# Antibody mutations at the surface of a BLUF domain-containing protein

The target is a BLUF domain-containing protein from Flavobacteriaceae.

Target sequence: MIFQLTYRSKAVETINSKDLDNILQTARAVNSSLNITGCLVFFNNLFFQLLEGDQNSVTSLFSAIKTDHRHTNVELLVQEPTEDRLFPNWGMAYYPVNDKEVGKPEFEQFKRNLILLSDFSEAKTITEIRFWNEVKKKVLGF

Starting antibody Fv, with the heavy and light chains each numbered sequentially: VH: EVKLVESGGGLVKPGGSLKLSCTASGITFRGHESSWVRQIPEKRLEWVASINSASSLSYPDSVKGRFTISRDNVRNILYLQMSSLRSEDTALYYCARGINMDYWGQGTLVTVSS VL: DIVMTQAAFSNPVTLGTSASISCRSTKSVDFDPDLTLLYWYLQKPGQSPQLLIYQLDNLASGVPDRFSSSGSGTDFTLRISRVEAEDVGVYYCAQLVQTPYTFGGGTKLEIK

Backbone model:
């Protein structure tokens, strides 16, 4: 049995590239050691994440995430059990620039990669629907 | 090609039992929500059972305790075990697969009559 | 239970013109402010139901863009621009937000 949750949050205004690199490195290390998979998207000072794994591990990790000083307004959107993982191989989508980079080739490739990832994912849970709806609405402009 | 095929319908007396099957090709039942929906002779659609992605079961009060949904993920088959059948259970029974009820079979007819 | 209500017949339409089908619910069918679990299914004569619109306003795969859906709260509308003969059938709205999942009584599209 896999436990899934998805949340959104707002990065603190003082967040910088070093903070983001540290978040990514820490997330990879912790998630691998706990067999937690998912996807983390950062764009325009917003975080969107889906986490999946053992319920106790995911719940404990989210409790730590809620108290992380690098973001505020942490909003749990959905949580539920499921039999299978959406992201059996850990995914990370990250765009370290603000919305003033709209239209650049690197940003367009980032958007295309997210579109492809969402198109290969048949949503099985409300958690997965809500995660992709946030990403599509806030990042992809759908 | 995605295809769902229901079977196991037929004529049964009140109080009887019947087991419906739904086979799938081109898609799988494992990890996906699946449902049984019946169509009553006056064209009304009525949901009668679901099994979700966590294998949690749900039923409306009209069939709770009499109907049991299950799935065999190895054989890729969805089942509806019906017992204590009543005349008002007479309907065409569809299986539907997906959280949006994306795919439907052709239905199998259950007639409960003395 | 959430009751879904539809008129049994649409206003008759001429081929090539537009049609509207209404659906009302007794309670909100929003899962949250950004996700509405309102659905439309089409049952053509002699066929099983098929998904037409999911999650309020998304077209199912293979559904032409002359179909659209809108609404909020408890009041929803399916619109068909440029009605074609193949659109004949019964249109059901449904909510999948809470059990028991419920369907409207269906609206038969009538062509003049």
């Amino acid at each position: 049995m896999i436990f899934q949750l998805t949340y959104r949050s707002k990065a603190v205004e003082t967040i910088n590239s070093k903070d983001l690199d540290n978040i990514l490195q820490t997330a990879r290390a912790v998630n691998s050691s706990l067999n937690i998979t998912g996807c983390l998207v950062f764009f325009n000072n917003l975080f969107f994440q889906l986490l999946e794994g053992d319920q106790n591990s995911v719940t404990s990790l989210f409790s730590a995430i809620k108290t992380d000083h690098r973001h505020t307004n942490v909003e749990l959107l959905v949580q539920e059990p499921t039999e299978d993982r959406l992201f059996p191989n850990w995914g990370m989508a990250y765009y370290p620039v603000n919305d003033k980079e709209v239209g650049k080739p690197e940003f367009e490739q980032f958007k295309r990669n997210l579109i492809l990832l969402s198109d290969f994912s048949e949503a099985k849970t409300i958690t997965e629907i809500r995660f992709w709806n946030e990403v599509k609405k806030k990042v992809l402009g759908f | 090609e995605v295809k769902l095929v229901e079977s196991g319908g037929g004529l049964v007396k009140p109080g009887g039992s019947l087991k419906l099957s739904c086979t799938a090709s081109g898609i799988t039942f494992r990890g996906h929500e699946s449902s049984w929906v019946r169509q009553i002779p006056e064209k009304r659609l009525e949901w009668v059972a679901s099994i979700n992605s966590a294998s949690s079961l749900s039923y409306p009060d009209s069939v709770k305790g009499r109907f049991t949904i299950s799935r065999d993920n190895v054989r890729n088959i969805l089942y509806l075990q019906m017992s204590s059948l009543r005349s008002e259970d007479t309907a065409l029974y569809y299986c539907a697969r997906g959280i949006n009820m994306d795919y439907w079979g052709q239905g199998t007819l259950v007639t409960v009559s003395s | 239970d959430i009751v879904m209500t539809q008129a049994a017949f649409s206003n008759p339409v001429t081929l090539g013109t537009s049609a509207s089908i209404s659906c009302r619910s007794t309670k909100s069918v929003d899962f949250d402010p950004d996700l509405t679990l309102l659905y439309w299914y089409l049952q053509k004569p002699g066929q099983s139901p098929q998904l037409l619109i999911y999650q309020l306003d998304n077209l199912a795969s293979g559904v032409p863009d002359r179909f659209s859906s809108s609404g909020s709260g408890t009041d929803f509308t399916l619109r068909i621009s440029r009605v074609e003969a193949e659109d004949v059938g019964v249109y059901y709205c449904a909510q999948l937000v809470q059990t028991p999942y419920t369907f409207g009584g269906g609206t038969k599209l009538e062509i003049k």

The target–antibody structures are computer models, and every binding outcome is predicted from them rather than measured.

## Light CDR1 and the heavy-chain loops

Is light Asp32Tyr a predicted upgrade over the parent sequence for binding?

No, it's a large predicted downgrade, so the starting design remains the parent sequence. Light Asp32, in CDR1, rests against the target's helical Arg130 and forms a salt bridge with it. The tyrosine variant cannot be placed reliably on the target. A bulky, neutral ring cannot keep that charge pairing, though this step does not separate size from charge.

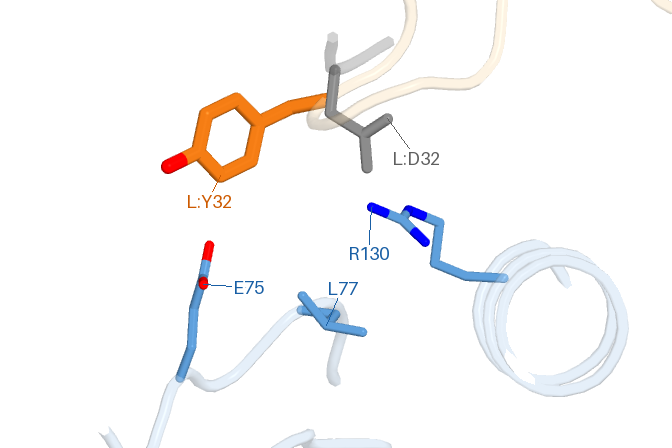
Light Asp32Tyr is overlaid on the parent's pose near target Glu75, Leu77 and Arg130, with the old side chain gray, the new one orange and target residues blue. Each close-up shows one of several predicted models, with close polar atoms joined by dashes; the discussion ignores those that don't recur across predictions.

If the heavy Ile99Ser variant were made, would it be expected to lose grip on the target?

Yes, its predicted grip loosens sharply, and the mutation is dropped. Heavy Ile99, in CDR3, nestles against target Thr125, Ile126 and Ile129, where a loop leads into a helix. With serine, no dependable binding arrangement emerges. A small polar side chain probably leaves this largely hydrophobic patch poorly covered.

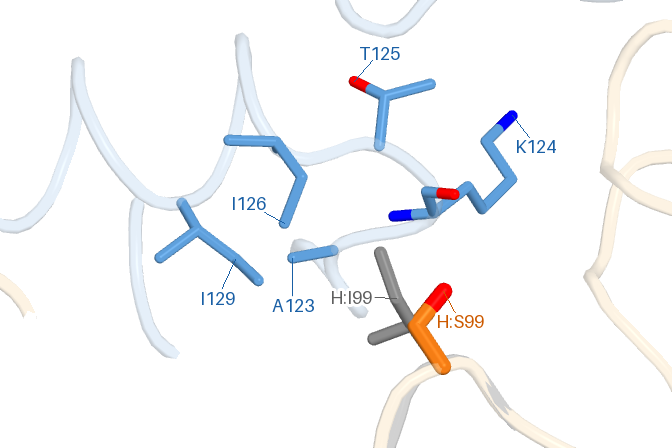
Heavy Ile99Ser is overlaid on the parent's pose beside target Ala123, Lys124, Thr125, Ile126 and Ile129.

What impact does heavy Ala54Met have on modeled binding strength?

Modeled binding strength falls steeply, so alanine stays. The methyl group of heavy Ala54, in CDR2, touches target Met1 and Pro81, whereas the methionine variant's placement is uncertain. Both side chains are nonpolar, which suggests that the longer one lacks room.

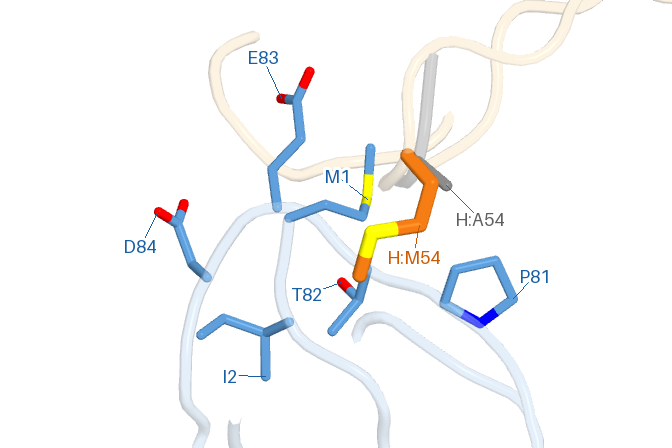
Heavy Ala54Met is superimposed on the parent's pose among target Met1, Ile2, Pro81, Thr82, Glu83 and Asp84.

Does heavy Arg30Lys count as an upgrade in predicted binding?

No, it's a sideways move in the prediction, and the parent sequence keeps arginine. Heavy Arg30, in CDR1, forms a salt bridge with Asp84 on a target loop, and lysine makes the same bridge. A positive charge on a long, flexible side chain appears to be enough here.

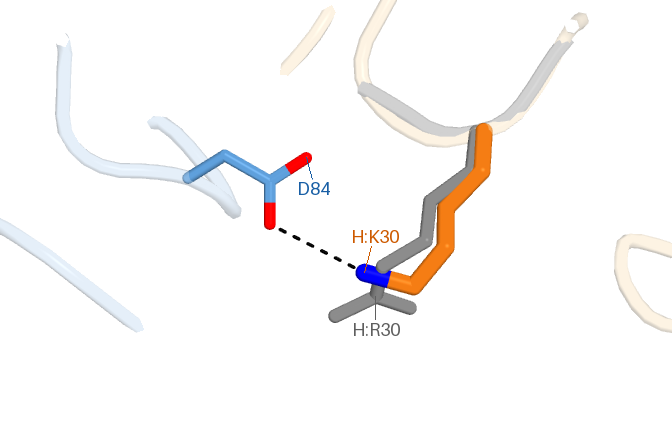
Heavy Arg30Lys is shown with target Asp84.

## Light CDR1 and heavy CDR1 and CDR2

Would a light Asp32Asn variant be expected to lose its hold on the target?

Yes, its hold is predicted to loosen greatly, and aspartate is retained. In place of the parent's salt bridge to target Arg130, there is no trustworthy model of the complex. Asparagine is nearly the size of aspartate but is uncharged. Together with the tyrosine result, this points to the negative charge as the feature that matters.

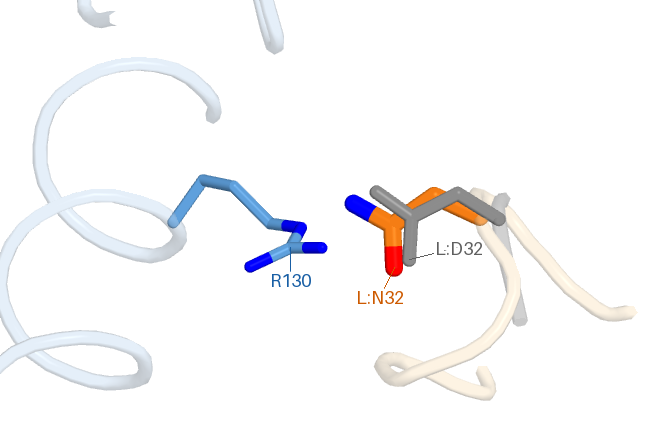
Light Asp32Asn is superimposed on the parent's pose next to target Arg130.

How does light Leu35Ile affect predicted binding strength?

Predicted strength decreases markedly, and the parent sequence is unchanged. Light Leu35, in CDR1, lies against Ile129 and Arg130 on the target helix, but the isoleucine variant has no reliable fit. Isoleucine has the same atoms as leucine and branches closer to the backbone. That shape may meet the helix poorly or disturb the antibody loop.

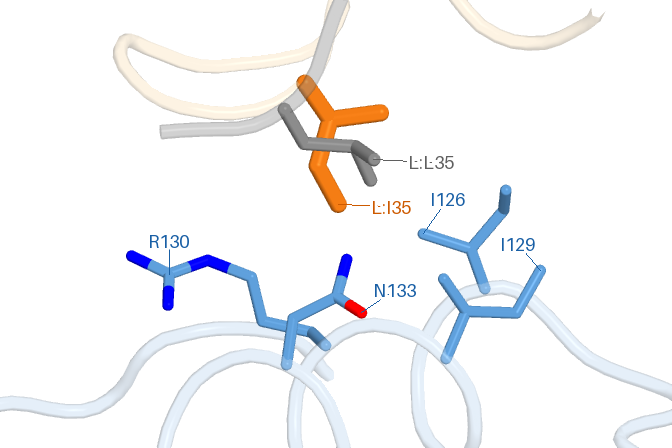
Light Leu35Ile is shown with target Ile126, Ile129, Arg130 and Asn133.

Is heavy Ala54Leu an upgrade for modeled binding?

No, it's a severe modeled downgrade and is set aside. Alanine sits against target Met1 and Pro81, while leucine leaves the antibody's position in doubt. With unbranched methionine and branched leucine both faring badly, limited space is the likeliest shared cause.

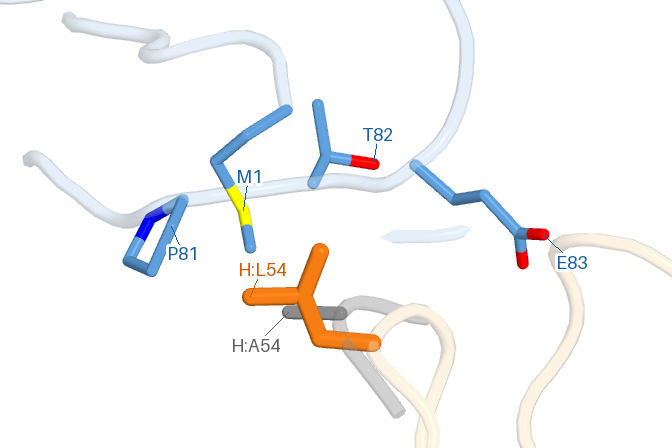
Heavy Ala54Leu appears beside target Met1, Pro81, Thr82 and Glu83.

If heavy His32Val were introduced, would the antibody's predicted grip loosen?

Yes, the predicted grip loosens considerably, so histidine stays. Heavy His32, in CDR1, leans on Glu122 and Lys124 in a target loop. The valine variant yields no convincing complex. A flat, polar ring plausibly suits these charged neighbors better than a short, branched hydrocarbon does.

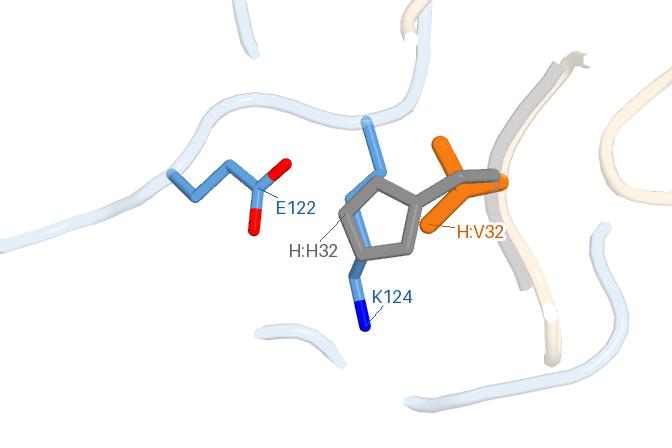
Heavy His32Val appears with target Glu122 and Lys124.

What does heavy Ser55Glu do to computed binding strength?

Computed strength drops by a wide margin, and the mutation is discarded. Heavy Ser55, in CDR2, hydrogen-bonds to target Glu83, and the glutamate variant cannot be positioned with confidence. Replacing a small hydroxyl group with a longer, acidic side chain probably trades that hydrogen bond for repulsion between like charges.

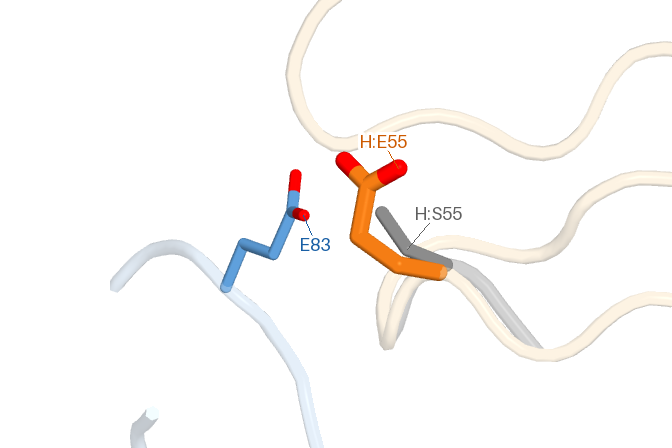
Heavy Ser55Glu is laid over the parent's pose near target Glu83.

Does light Leu35Val upgrade the predicted binding of the parent sequence?

No, it's a major predicted downgrade, and leucine remains. The parent's contact with target Ile129 and Arg130 gives way to an unreliable model. Valine is shorter than leucine and, like isoleucine, branches right beside the backbone. Both results suggest that this site needs leucine's shape as well as its hydrophobicity.

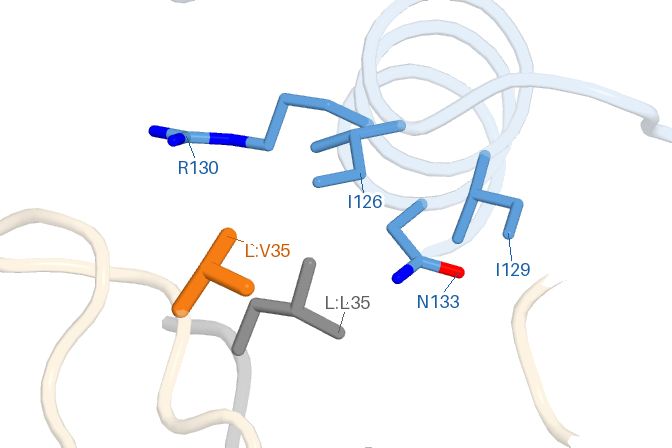
Light Leu35Val is drawn with target Ile126, Ile129, Arg130 and Asn133.

## Heavy CDR3

Would the heavy Asp102Lys variant lose grip on the target in the model?

No, its modeled grip tightens, and this variant becomes the parent sequence. Neither aspartate nor lysine at this CDR3 position touches the target consistently, so the contacts do not explain the gain. The charge reversal might act indirectly, through loop shape or longer-range electrostatics.

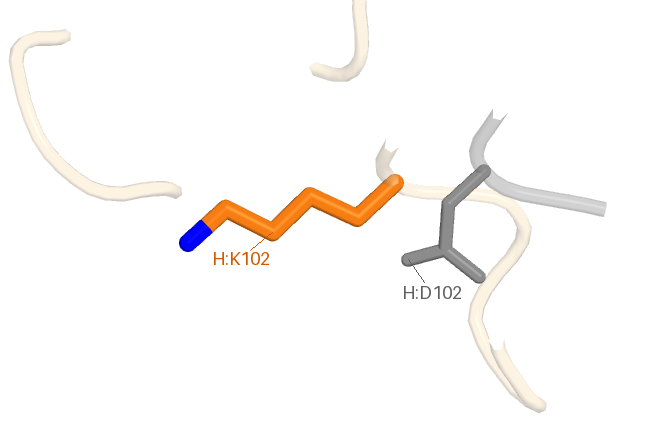
Heavy Asp102Lys is shown with no target residue near enough to be drawn.

What is the impact of heavy Gly98Val on expected binding strength?

Expected strength is far lower than that of the new parent sequence, so glycine is kept. Heavy Gly98 only grazes target Glu122, yet the valine variant has no dependable placement. Glycine takes little room and allows backbone angles that valine disfavors. Valine may therefore crowd the site or shift its neighbors, heavy Ile99 and heavy Arg97, the latter of which forms a salt bridge with target Glu122.

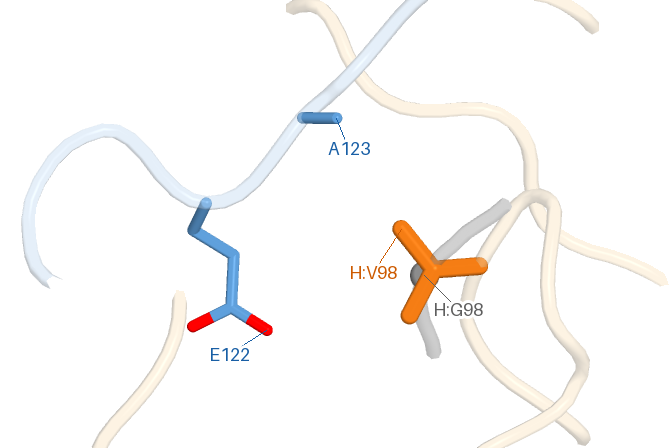
Heavy Gly98Val is drawn beside target Glu122 and Ala123.

## Light CDR1 and CDR2

Is light Asp34Glu a predicted upgrade over the parent sequence?

Yes, it's a predicted upgrade, and it joins heavy Asp102Lys in the parent sequence. Light Asp34, in CDR1, forms salt bridges with target Arg8 and Arg130 and a backbone hydrogen bond with target Asn133. It also sits near the like-charged target Glu134. Glutamate keeps all of these, so no new contact accounts for the gain. Its extra methylene group may let it reach the arginines with less strain.

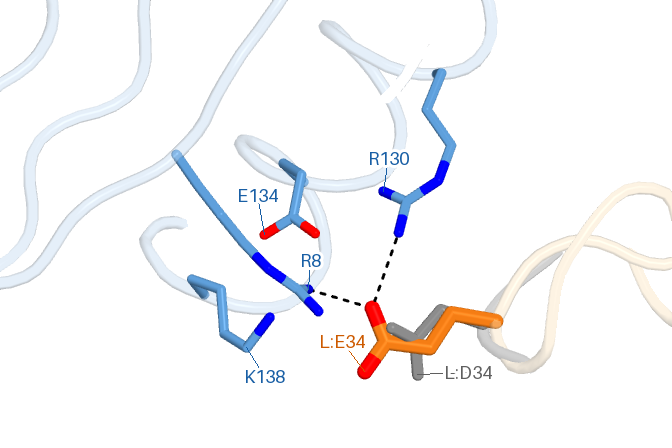
Light Asp34Glu is shown among target Arg8, Arg130, Glu134 and Lys138.

If the light Asn58Lys variant were made, would its predicted grip loosen?

No, the predicted grip stays about the same, and the mutation is not carried forward. Light Asn58, in CDR2, has no lasting contact with the target. Lysine just brushes target Asn133, while the backbone hydrogen bond from light Glu34 to that residue disappears. The two changes may offset each other, or both may matter little.

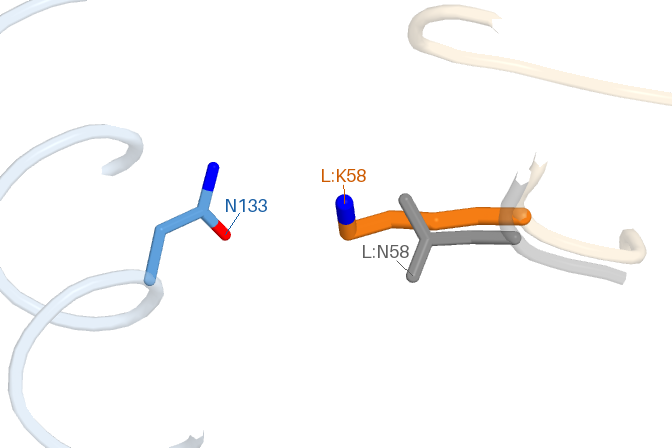
Light Asn58Lys is shown next to target Asn133.

## What this target wants from a binder

The best design carries heavy Asp102Lys + light Asp34Glu. It is predicted to bind far better than the starting design, with moderate confidence in the modeled interface.

Final sequence: VH: EVKLVESGGGLVKPGGSLKLSCTASGITFRGHESSWVRQIPEKRLEWVASINSASSLSYPDSVKGRFTISRDNVRNILYLQMSSLRSEDTALYYCARGINMKYWGQGTLVTVSS VL: DIVMTQAAFSNPVTLGTSASISCRSTKSVDFDPELTLLYWYLQKPGQSPQLLIYQLDNLASGVPDRFSSSGSGTDFTLRISRVEAEDVGVYYCAQLVQTPYTFGGGTKLEIK

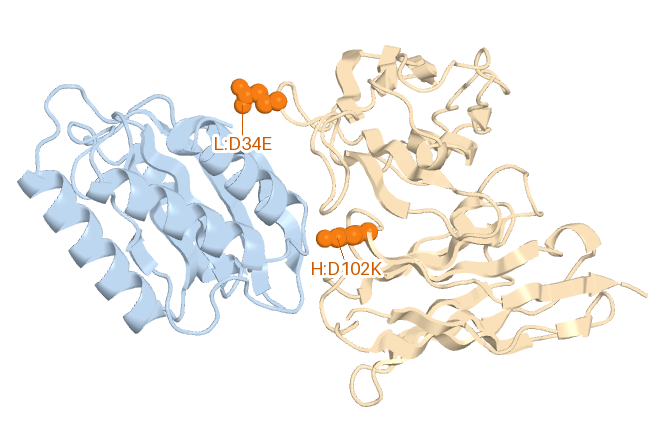
The whole final complex shows the target in pale blue, the antibody in pale orange and the side chains that differ from the start as orange spheres.

The predictions favor acidic side chains facing target Arg8 and Arg130, with aspartate at light 32 and glutamate at light 34. Against target Ile126 and Ile129 they favor closely fitting hydrophobic residues, namely heavy Ile99 and light Leu35. Light Phe31 and Gln55 also touch this patch but are untested.

Near the target's acidic loop residues, the models favor positive or polar partners. Arginine or lysine serves at heavy 30 opposite target Asp84, heavy Ser55 meets target Glu83, and heavy His32 lies against target Glu122 and Lys124. The untested heavy Ser53, Arg71 and Arg97 add polar links to these same stretches. The predictions also prefer alanine at heavy 54, glycine at heavy 98 and, away from direct contact, lysine over aspartate at heavy 102.

They argue against neutralizing light 32, placing an acid at heavy 55, enlarging heavy 54 or 98, and shrinking heavy 99 to a polar residue. Valine at heavy 32 is also disfavored, as is even a seemingly mild exchange of light Leu35 for isoleucine or valine.